# Mutating a nanobody against the plant Rieske protein

The target is the Rieske subunit of the plant mitochondrial cytochrome b-c1 complex: MGLVPDLPATVAAIKNPTSKIVYDESNHERFPPGDPSKRAFAYFVLTGGRFVYASLLRLLILKFVLSMSASKDVLALASLEVDLSSIEPGSTVTVKWRGKPVFIRRRTDDDIKLANSVDLTSLRDPQQDAERVKNPEWLVVVGVCTHLGCIPLPNAGDFGGWFCPCHGSHYDISGRIRKGPAPYNLEVPTYSFLEENKLLIG

The starting nanobody, numbered sequentially rather than by antibody convention, is: EVQLVESGGGLVQPGGSLTLSCAASGFTISYAILAWYRQAPGKKRELVAYIYVDGNTHYMKSVKGRFTISRDNAKNSVYLQMNSLRAEDTAVYYCAAADLRELFQYWGQGTLVTVSS

Modelled complex:
């Protein structure tokens, strides 16, 4: 909790100006004799002012609460744009997103064919490749092994994808767990294509 | 700024030896799994060898017994000793690090090894 700046003491003094009483030995400032309707009017204005104040405060609180909701602008600040134009087919690049590695692989036609040839009944965590990608050419996965959180090595293992050297998990070219102790496929993060060669993660 | 800079590549005759070095800066290799990859022209990049944080090593079948990966945490460097080189070992060799503390993976720019008479 950061410090909220207080108004300086001099500002407070300025807001409470001293009364100036002008004394004239023959005259005094006089208020008209009491008018009962002015007291009633004063109470009415003060009561109405409290209602207006409470309504404005409620509106300000609501606006503040709504502004604290996750917005597209806030989510965009938590997002990462990646330029895909320099990535060769068959290559995997790693970007850092929210403190985690994200693997982006440009898959060859052979990779895509291999990914689609897998028998779903043989999978520990069954998913078709089509469920894991938006464009078959581009696989995007969080590069954190689902066993205990190590970083899988690309282009390694017995299934054409990734191998986690910590405990021997093997992932295929769709990032699906095929062998070893990891219980789940590599996570597919939320992402979208902004353009043909531009990816937004998050 | 994190960098991995490979050195030691060059032209060597079949049966010869080379030592590749990879100097890391911007992070410590003490908590990283280190690997060497290679890519021959027209072929996929492939894992050659890797070394665990504790020093345990692993090699692809075709280089086992000929190549030795090692790490020197004090010098923040990883090495690949390549012996009994063959024409098929000709490739650009890349250093890679998987930093287990920062949960991120870094790559070098590569060094060319050519094995030819």
């Amino acid at each position: 909790m950061g410090l909220v700046p207080d108004l300086p003491a001099t500002v407070a003094a300025i807001k409470n100006p001293t009364s100036k009483i002008v004394y004239d030995e023959s005259n005094h400032e006089r208020f008209p004799p009491g008018d009962p309707s002015k007291r009633a009017f004063a109470y009415f204005v003060l009561t109405g002012g409290r209602f207006v104040y409470a309504s404005l405060l409620r509106l300000l609180i609501l606006k503040f609460v709504l502004s604290m909701s996750a917005s597209k602008d806030v989510l965009a600040l938590a997002s990462l744009e990646v330029d895909l134009s320099s990535i060769e087919p068959g290559s995997t690049v790693t970007v850092k997103w929210r403190g985690k590695p994200v693997f982006i692989r440009r898959r060859t036609d052979d990779d895509i064919k291999l990914a689609n040839s897998v028998d779903l009944t043989s999978l520990r965590d069954p998913q078709q490749d089509a469920e894991r990608v938006k464009n078959p050419e581009w696989l995007v996965v969080v590069g954190v092994c689902t066993h205990l959180g190590c970083i899988p090595l690309p282009n390694a293992g017995d299934f054409g994808g990734w191998f986690c050297p910590c405990h021997g998990s093997h992932y295929d070219i769709s990032g699906r767990i095929r062998k070893g102790p990891a219980p789940y496929n590599l996570e597919v993060p939320t992402y979208s294509f902004l353009e043909e060669n531009k990816l937004l993660i998050g | 700024e994190v960098q991995l800079v490979e050195s030691g590549g060059g032209l060597v005759q079949p049966g010869g030896s080379l030592t590749l070095s990879c100097a890391a800066s911007g992070f410590t290799i003490s908590y990283a799994i280190l690997a060497w990859y290679r890519q021959a022209p027209g072929k996929k990049r492939e894992l050659v060898a890797y070394i665990y944080v504790d020093g345990n090593t692993h090699y692809m079948k075709s280089v086992k017994g000929r190549f030795t990966i090692s790490r020197d945490n004090a010098k923040n460097s990883v090495y690949l000793q390549m012996n009994s080189l063959r024409a098929e070992d000709t490739a650009v060799y890349y250093c890679a690090a998987a930093d287990l503390r920062e949960l991120f993976q870094y790559w070098g720019q590569g060094t060319l090894v050519t094995v030819s008479s």

The site combines target strand residues, including Thr94 to Lys96, Pro101 and Phe103, with loops carrying Ile151, Pro154 and Pro165. The nanobody's CDR3 covers the strands and Ile151, CDR1 and CDR2 meet Pro165, and the framework lies against Pro154.

All structures and binding outcomes here come from computation, not experiment. Each mutant is made from the baseline, the best design so far, and compared with it.

## Leu103 to Ala

CDR3's Leu103 only grazes the target's Gly99 to Pro101, Gly149 and Ile151. Alanine is predicted neither to help nor to hurt binding, so leucine stays. The mutant has no reliable pose, but the tie suggests that leucine contributes little.

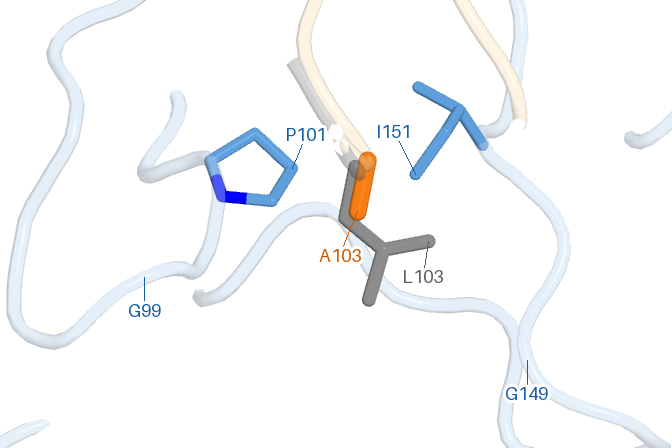
Leu103 (gray) to Ala (orange), with target Gly99, Pro101, Gly149 and Ile151 in blue. Each close-up shows one of several predicted models, with close polar atoms joined by dashes; the text counts only contacts that most of the models share.

## Glu102 to Trp

Next door, Glu102 brushes the target's Lys96 and Gly99. With tryptophan, the binder shows a predicted loss in affinity. Its placement is uncertain; added bulk or losing the negative charge near the lysine could be responsible.

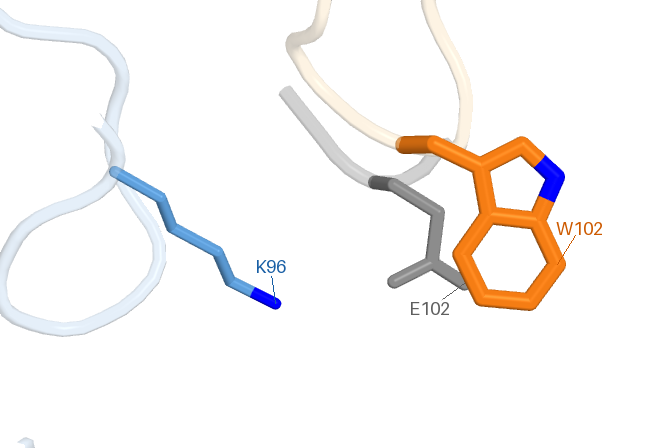
Glu102 to Trp, beside target Lys96.

## Phe104 to His

CDR3's Phe104 rests on the target's Thr94, Val95, Lys96 and Pro101. If you put histidine here, modelled binding goes down. No dependable structure emerges, though a polar ring may sit poorly on this largely nonpolar surface.

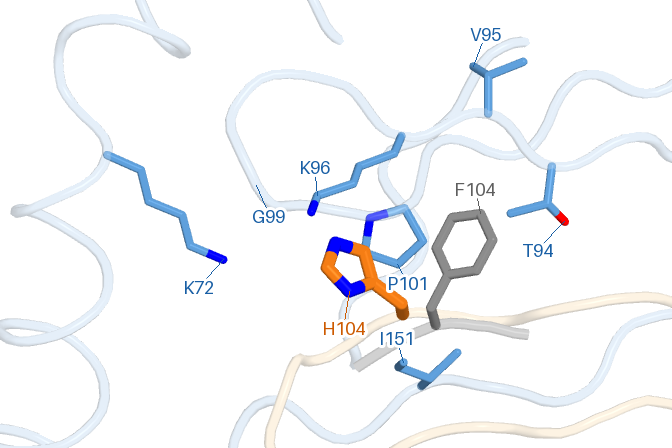
Phe104 to His, with target Thr94, Val95, Lys96 and Pro101.

## Phe104 to Leu

Leucine replaces the same ring on the target's strands while keeping the position hydrophobic. This hurts predicted binding. The pose is unresolved, but a branched side chain may not reproduce the ring's flat packing.

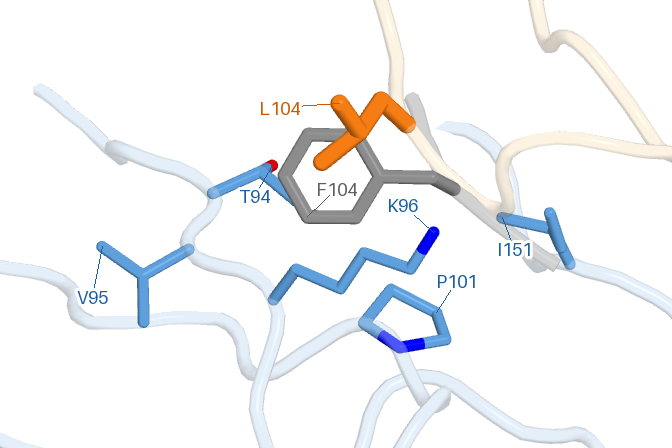
Phe104 to Leu, against target Thr94 to Lys96 and Pro101.

## Leu103 to Phe

The binder's Leu103, loosely set by target Pro101 and Ile151, now becomes aromatic. Computed affinity falls below the baseline. Without a trustworthy pose, crowding by the rigid ring is only a plausible explanation.

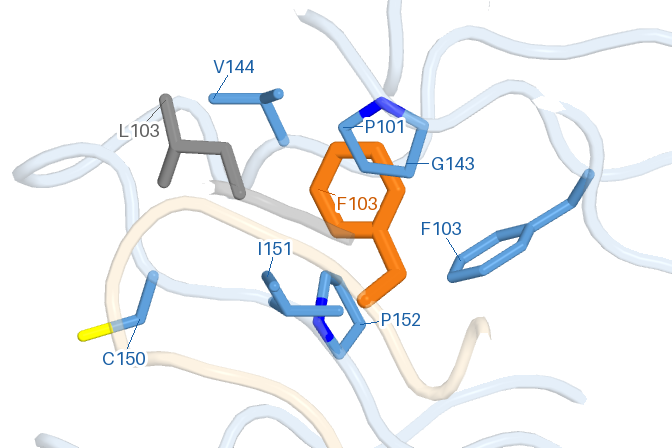
Leu103 to Phe, overlaid on the baseline pose near target Pro101, Val144 and Ile151.

## Tyr50 to Asn

In CDR2, Tyr50 lies against the target's Leu153, Phe163 and Pro165. If you substitute asparagine, predicted binding drops. The mutant cannot be placed reliably, but a short amide probably leaves this hydrophobic patch poorly covered.

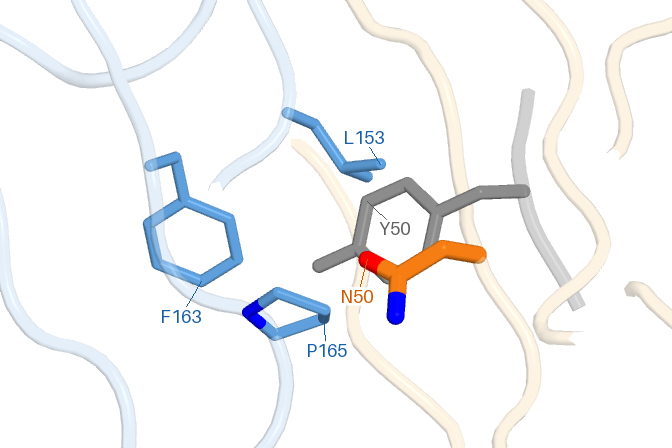
Tyr50 to Asn, with target Leu153, Phe163 and Pro165.

## Tyr50 to Phe

This mutation removes only the hydroxyl from the binder's ring on that patch. It makes no clear difference to modelled binding, and tyrosine stays. Phenylalanine keeps the same partners, suggesting that the ring does the work.

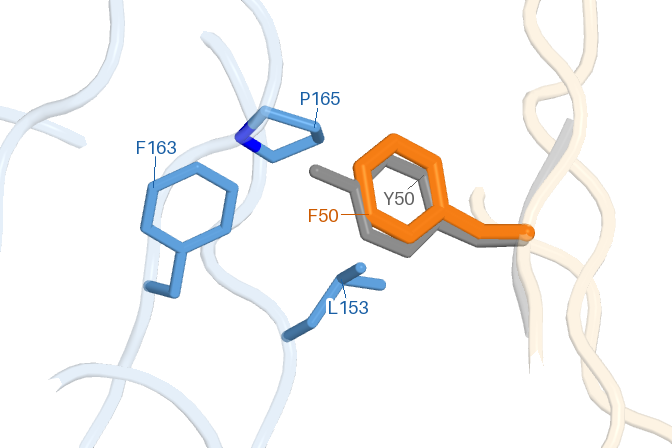
Tyr50 to Phe, with target Leu153, Phe163 and Pro165.

## Leu100 to Lys

CDR3's Leu100 leans on the target's Cys150. After mutation to lysine, the binder is expected to lose affinity. The new contacts are uncertain; bringing a charge against a nonpolar stretch of loop may be costly.

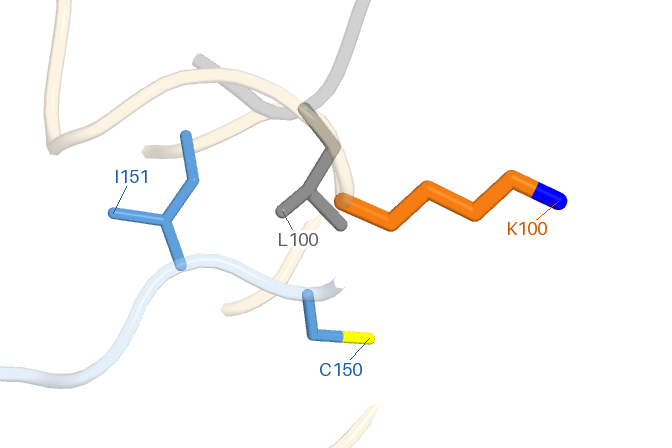
Leu100 to Lys, near target Cys150 and Ile151.

## Phe104 to Arg

The binder's Phe104, lying across target Lys96 and its neighbours, becomes arginine. Predicted binding goes down. No convincing pose is found, although repulsion from that lysine is a reasonable guess.

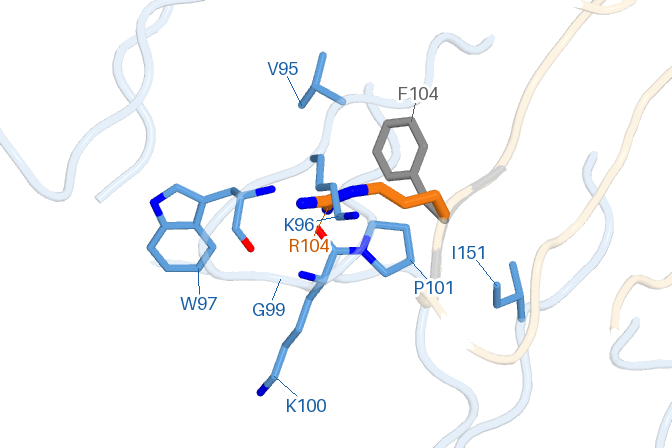
Phe104 to Arg, overlaid on the baseline pose near target Val95, Lys96 and Pro101.

## Gln105 to Leu

CDR3's Gln105 sits against the target's Phe103. Replacing it with leucine greatly helps predicted binding, and this mutant becomes the baseline. Leucine keeps that contact and also reaches target Pro154. A hydrocarbon side chain probably fits between these nonpolar rings without the cost of stripping water from an amide.

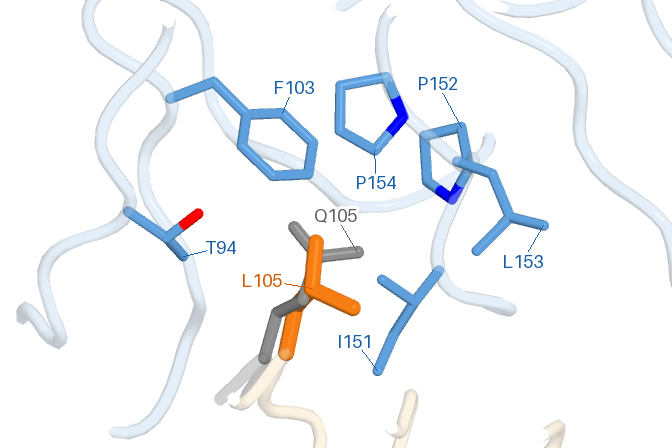
Gln105 to Leu, with target Phe103, Ile151 and Pro154.

## Val53 to Leu

CDR2's Val53 has no persistent contact with the target. With leucine, computed affinity is on a par with the new baseline, so valine stays. The longer side chain finds no lasting partner either.

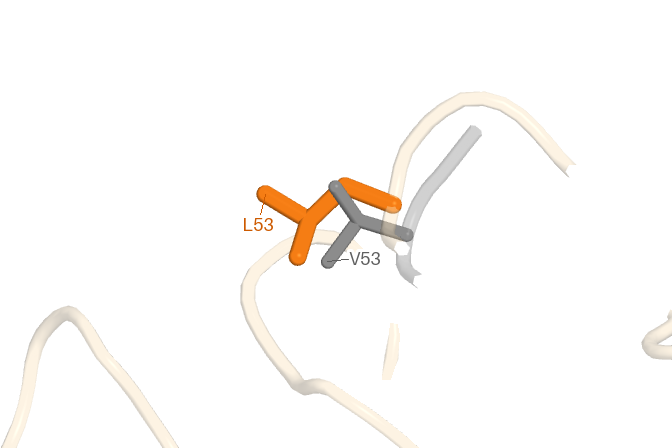
Val53 to Leu, with no target residue close enough to draw.

## Leu103 to Met

The binder's Leu103 still only skims the target around Pro101 and Ile151. If you make it methionine, predicted binding goes up, and the mutation joins Leu105 in the baseline. Met103 settles against target Val144 and Ile151, and the binder's Leu100 also gains contact with Ile151. A flexible, unbranched chain may reach surface that alanine and leucine miss and that phenylalanine cannot fit.

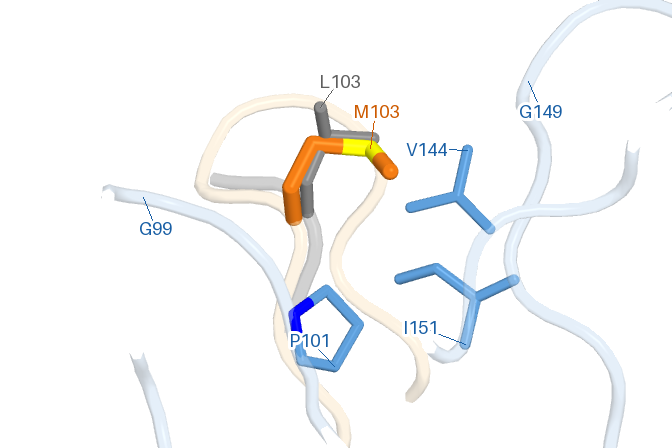
Leu103 to Met, among target Pro101, Val144 and Ile151.

## Ala32 to Ser

Ala32 in CDR1 makes no regular contact with the target. Serine neither helps nor hurts modelled binding and is not kept. It too stays unengaged, which likely explains the tie.

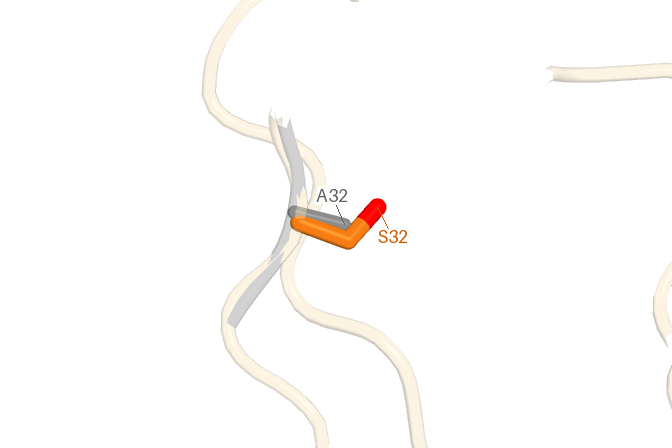
Ala32 to Ser, with no target residue within drawing range.

## Ile33 to Val

CDR1's Ile33 touches the target's Pro165. After shortening to valine, predicted affinity matches the baseline, which keeps isoleucine. Valine still reaches the proline, so the extra carbon seems dispensable. The binder's Met103 also picks up target Pro101, without evident benefit.

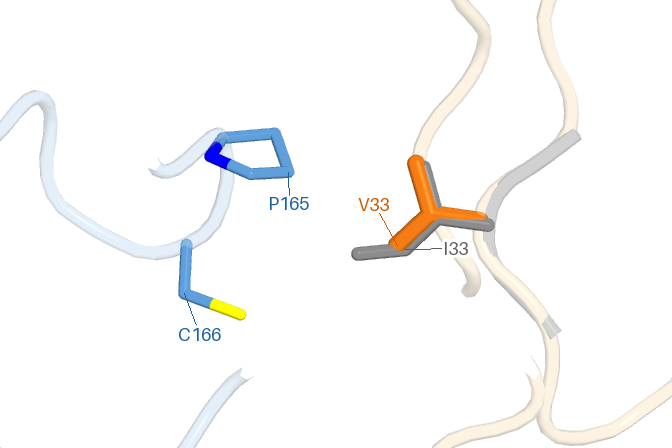
Ile33 to Val, beside target Pro165 and Cys166.

## Phe104 to Ser

The binder's Phe104 still covers target Thr94 to Lys96 and Pro101. If you cut it back to serine, computed binding stays put, and phenylalanine is retained. Serine hydrogen-bonds to target Lys96, while the binder's Met103 gains contact with Pro101; together these may offset the lost packing. The earlier mutants here lacked Met103 and Leu105, so they are not directly comparable.

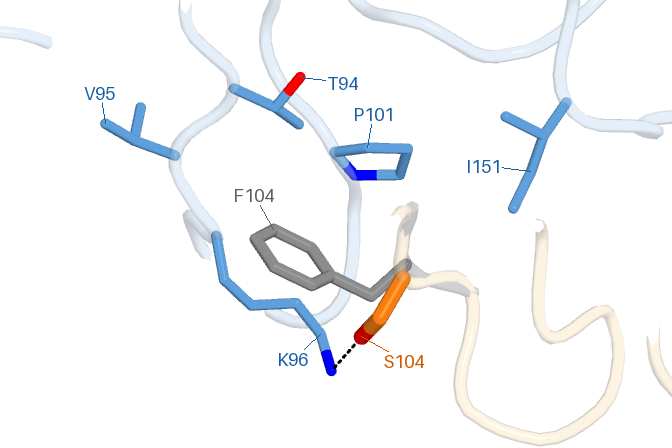
Phe104 to Ser, with target Thr94 to Lys96 and Pro101.

## Leu105 to Asn

The binder's Leu105 bridges target Phe103 and Pro154. Asparagine, similar in size but polar, badly hurts predicted binding. Its pose is uncertain, but the result supports a need for nonpolar character here.

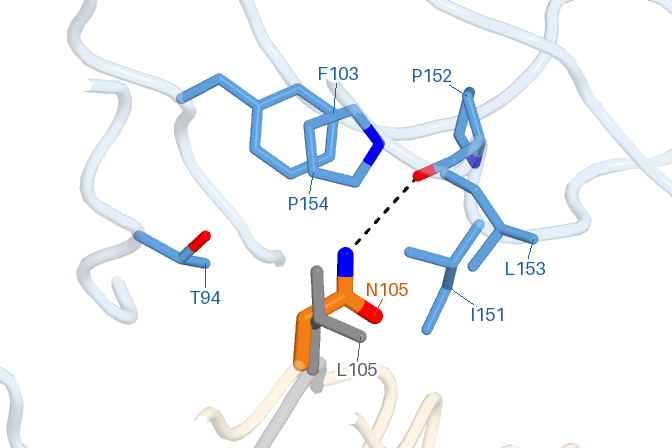
Leu105 to Asn, near target Phe103, Ile151 and Pro154.

## Leu105 to His

Histidine now takes leucine's place by target Phe103 and Pro154. The binder shows a large loss in modelled affinity. Histidine touches target Phe103 and Ile151 and hydrogen-bonds to the Pro152 backbone, but gives up Pro154, while the binder's Ala98 and Leu100 lose Ile151. The new bond apparently cannot repay that lost packing.

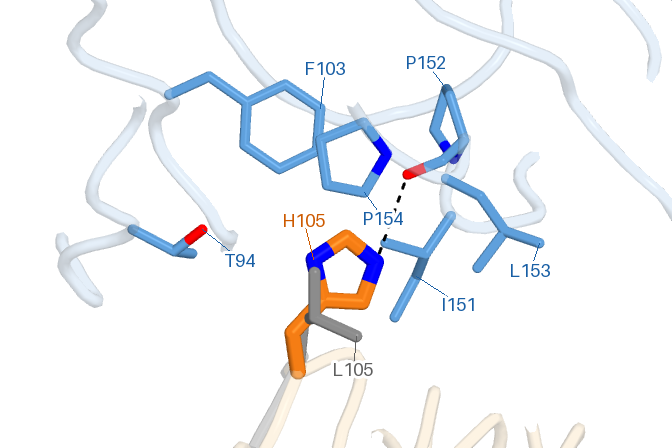
Leu105 to His, with target Phe103 and Ile151 to Pro154.

## Phe104 to Trp

Here the binder's ring over target Thr94, Val95, Lys96 and Pro101 grows into tryptophan. Predicted binding goes down sharply. Tryptophan touches the same residues, so the contacts do not explain the loss.

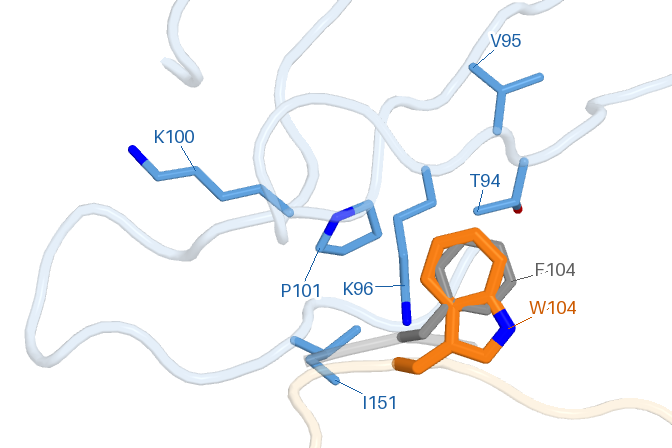
Phe104 to Trp, over target Thr94 to Lys96, Lys100 and Pro101.

## The final design and what the target wants

The best design carries Gln105 to Leu and Leu103 to Met, and is predicted to bind far better than the start, through a confidently modelled interface: EVQLVESGGGLVQPGGSLTLSCAASGFTISYAILAWYRQAPGKKRELVAYIYVDGNTHYMKSVKGRFTISRDNAKNSVYLQMNSLRAEDTAVYYCAAADLREMFLYWGQGTLVTVSS

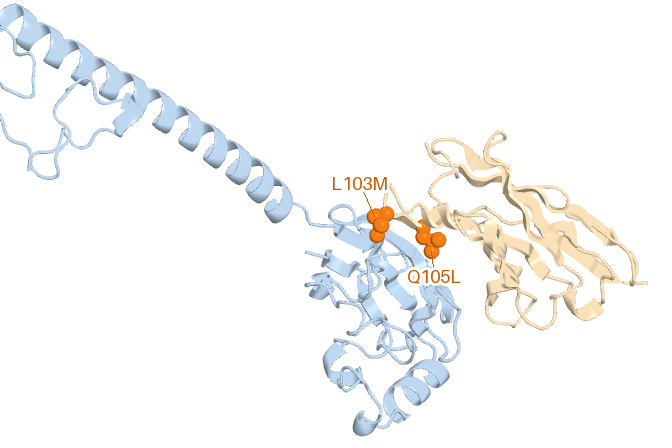
The final complex, with the target pale blue, the binder pale orange, and its Met103 and Leu105 side chains as orange spheres.

The predictions favor a well-fitted hydrophobic CDR3: above all leucine at binder position 105, against target Phe103 and Pro154, then flexible methionine at 103, against target Val144 and Ile151, with the binder's Leu100 also on Ile151. Position 104 suits phenylalanine, though serine does about as well alongside Met103 and Leu105. In CDR2, position 50 wants an aromatic ring over target Phe163 and Pro165, with or without the hydroxyl. Conservative mutations at binder positions 32, 33 and 53 change little.

The framework's contacts with target Pro154 to Ala156 persist, as does the salt bridge from its Lys44 to target Asp111, but no mutant tests them.

In the binder, the predictions argue against polar side chains at 105, asparagine at 50, lysine at 100, tryptophan at 102, phenylalanine at 103, and histidine, leucine, arginine or especially tryptophan at 104.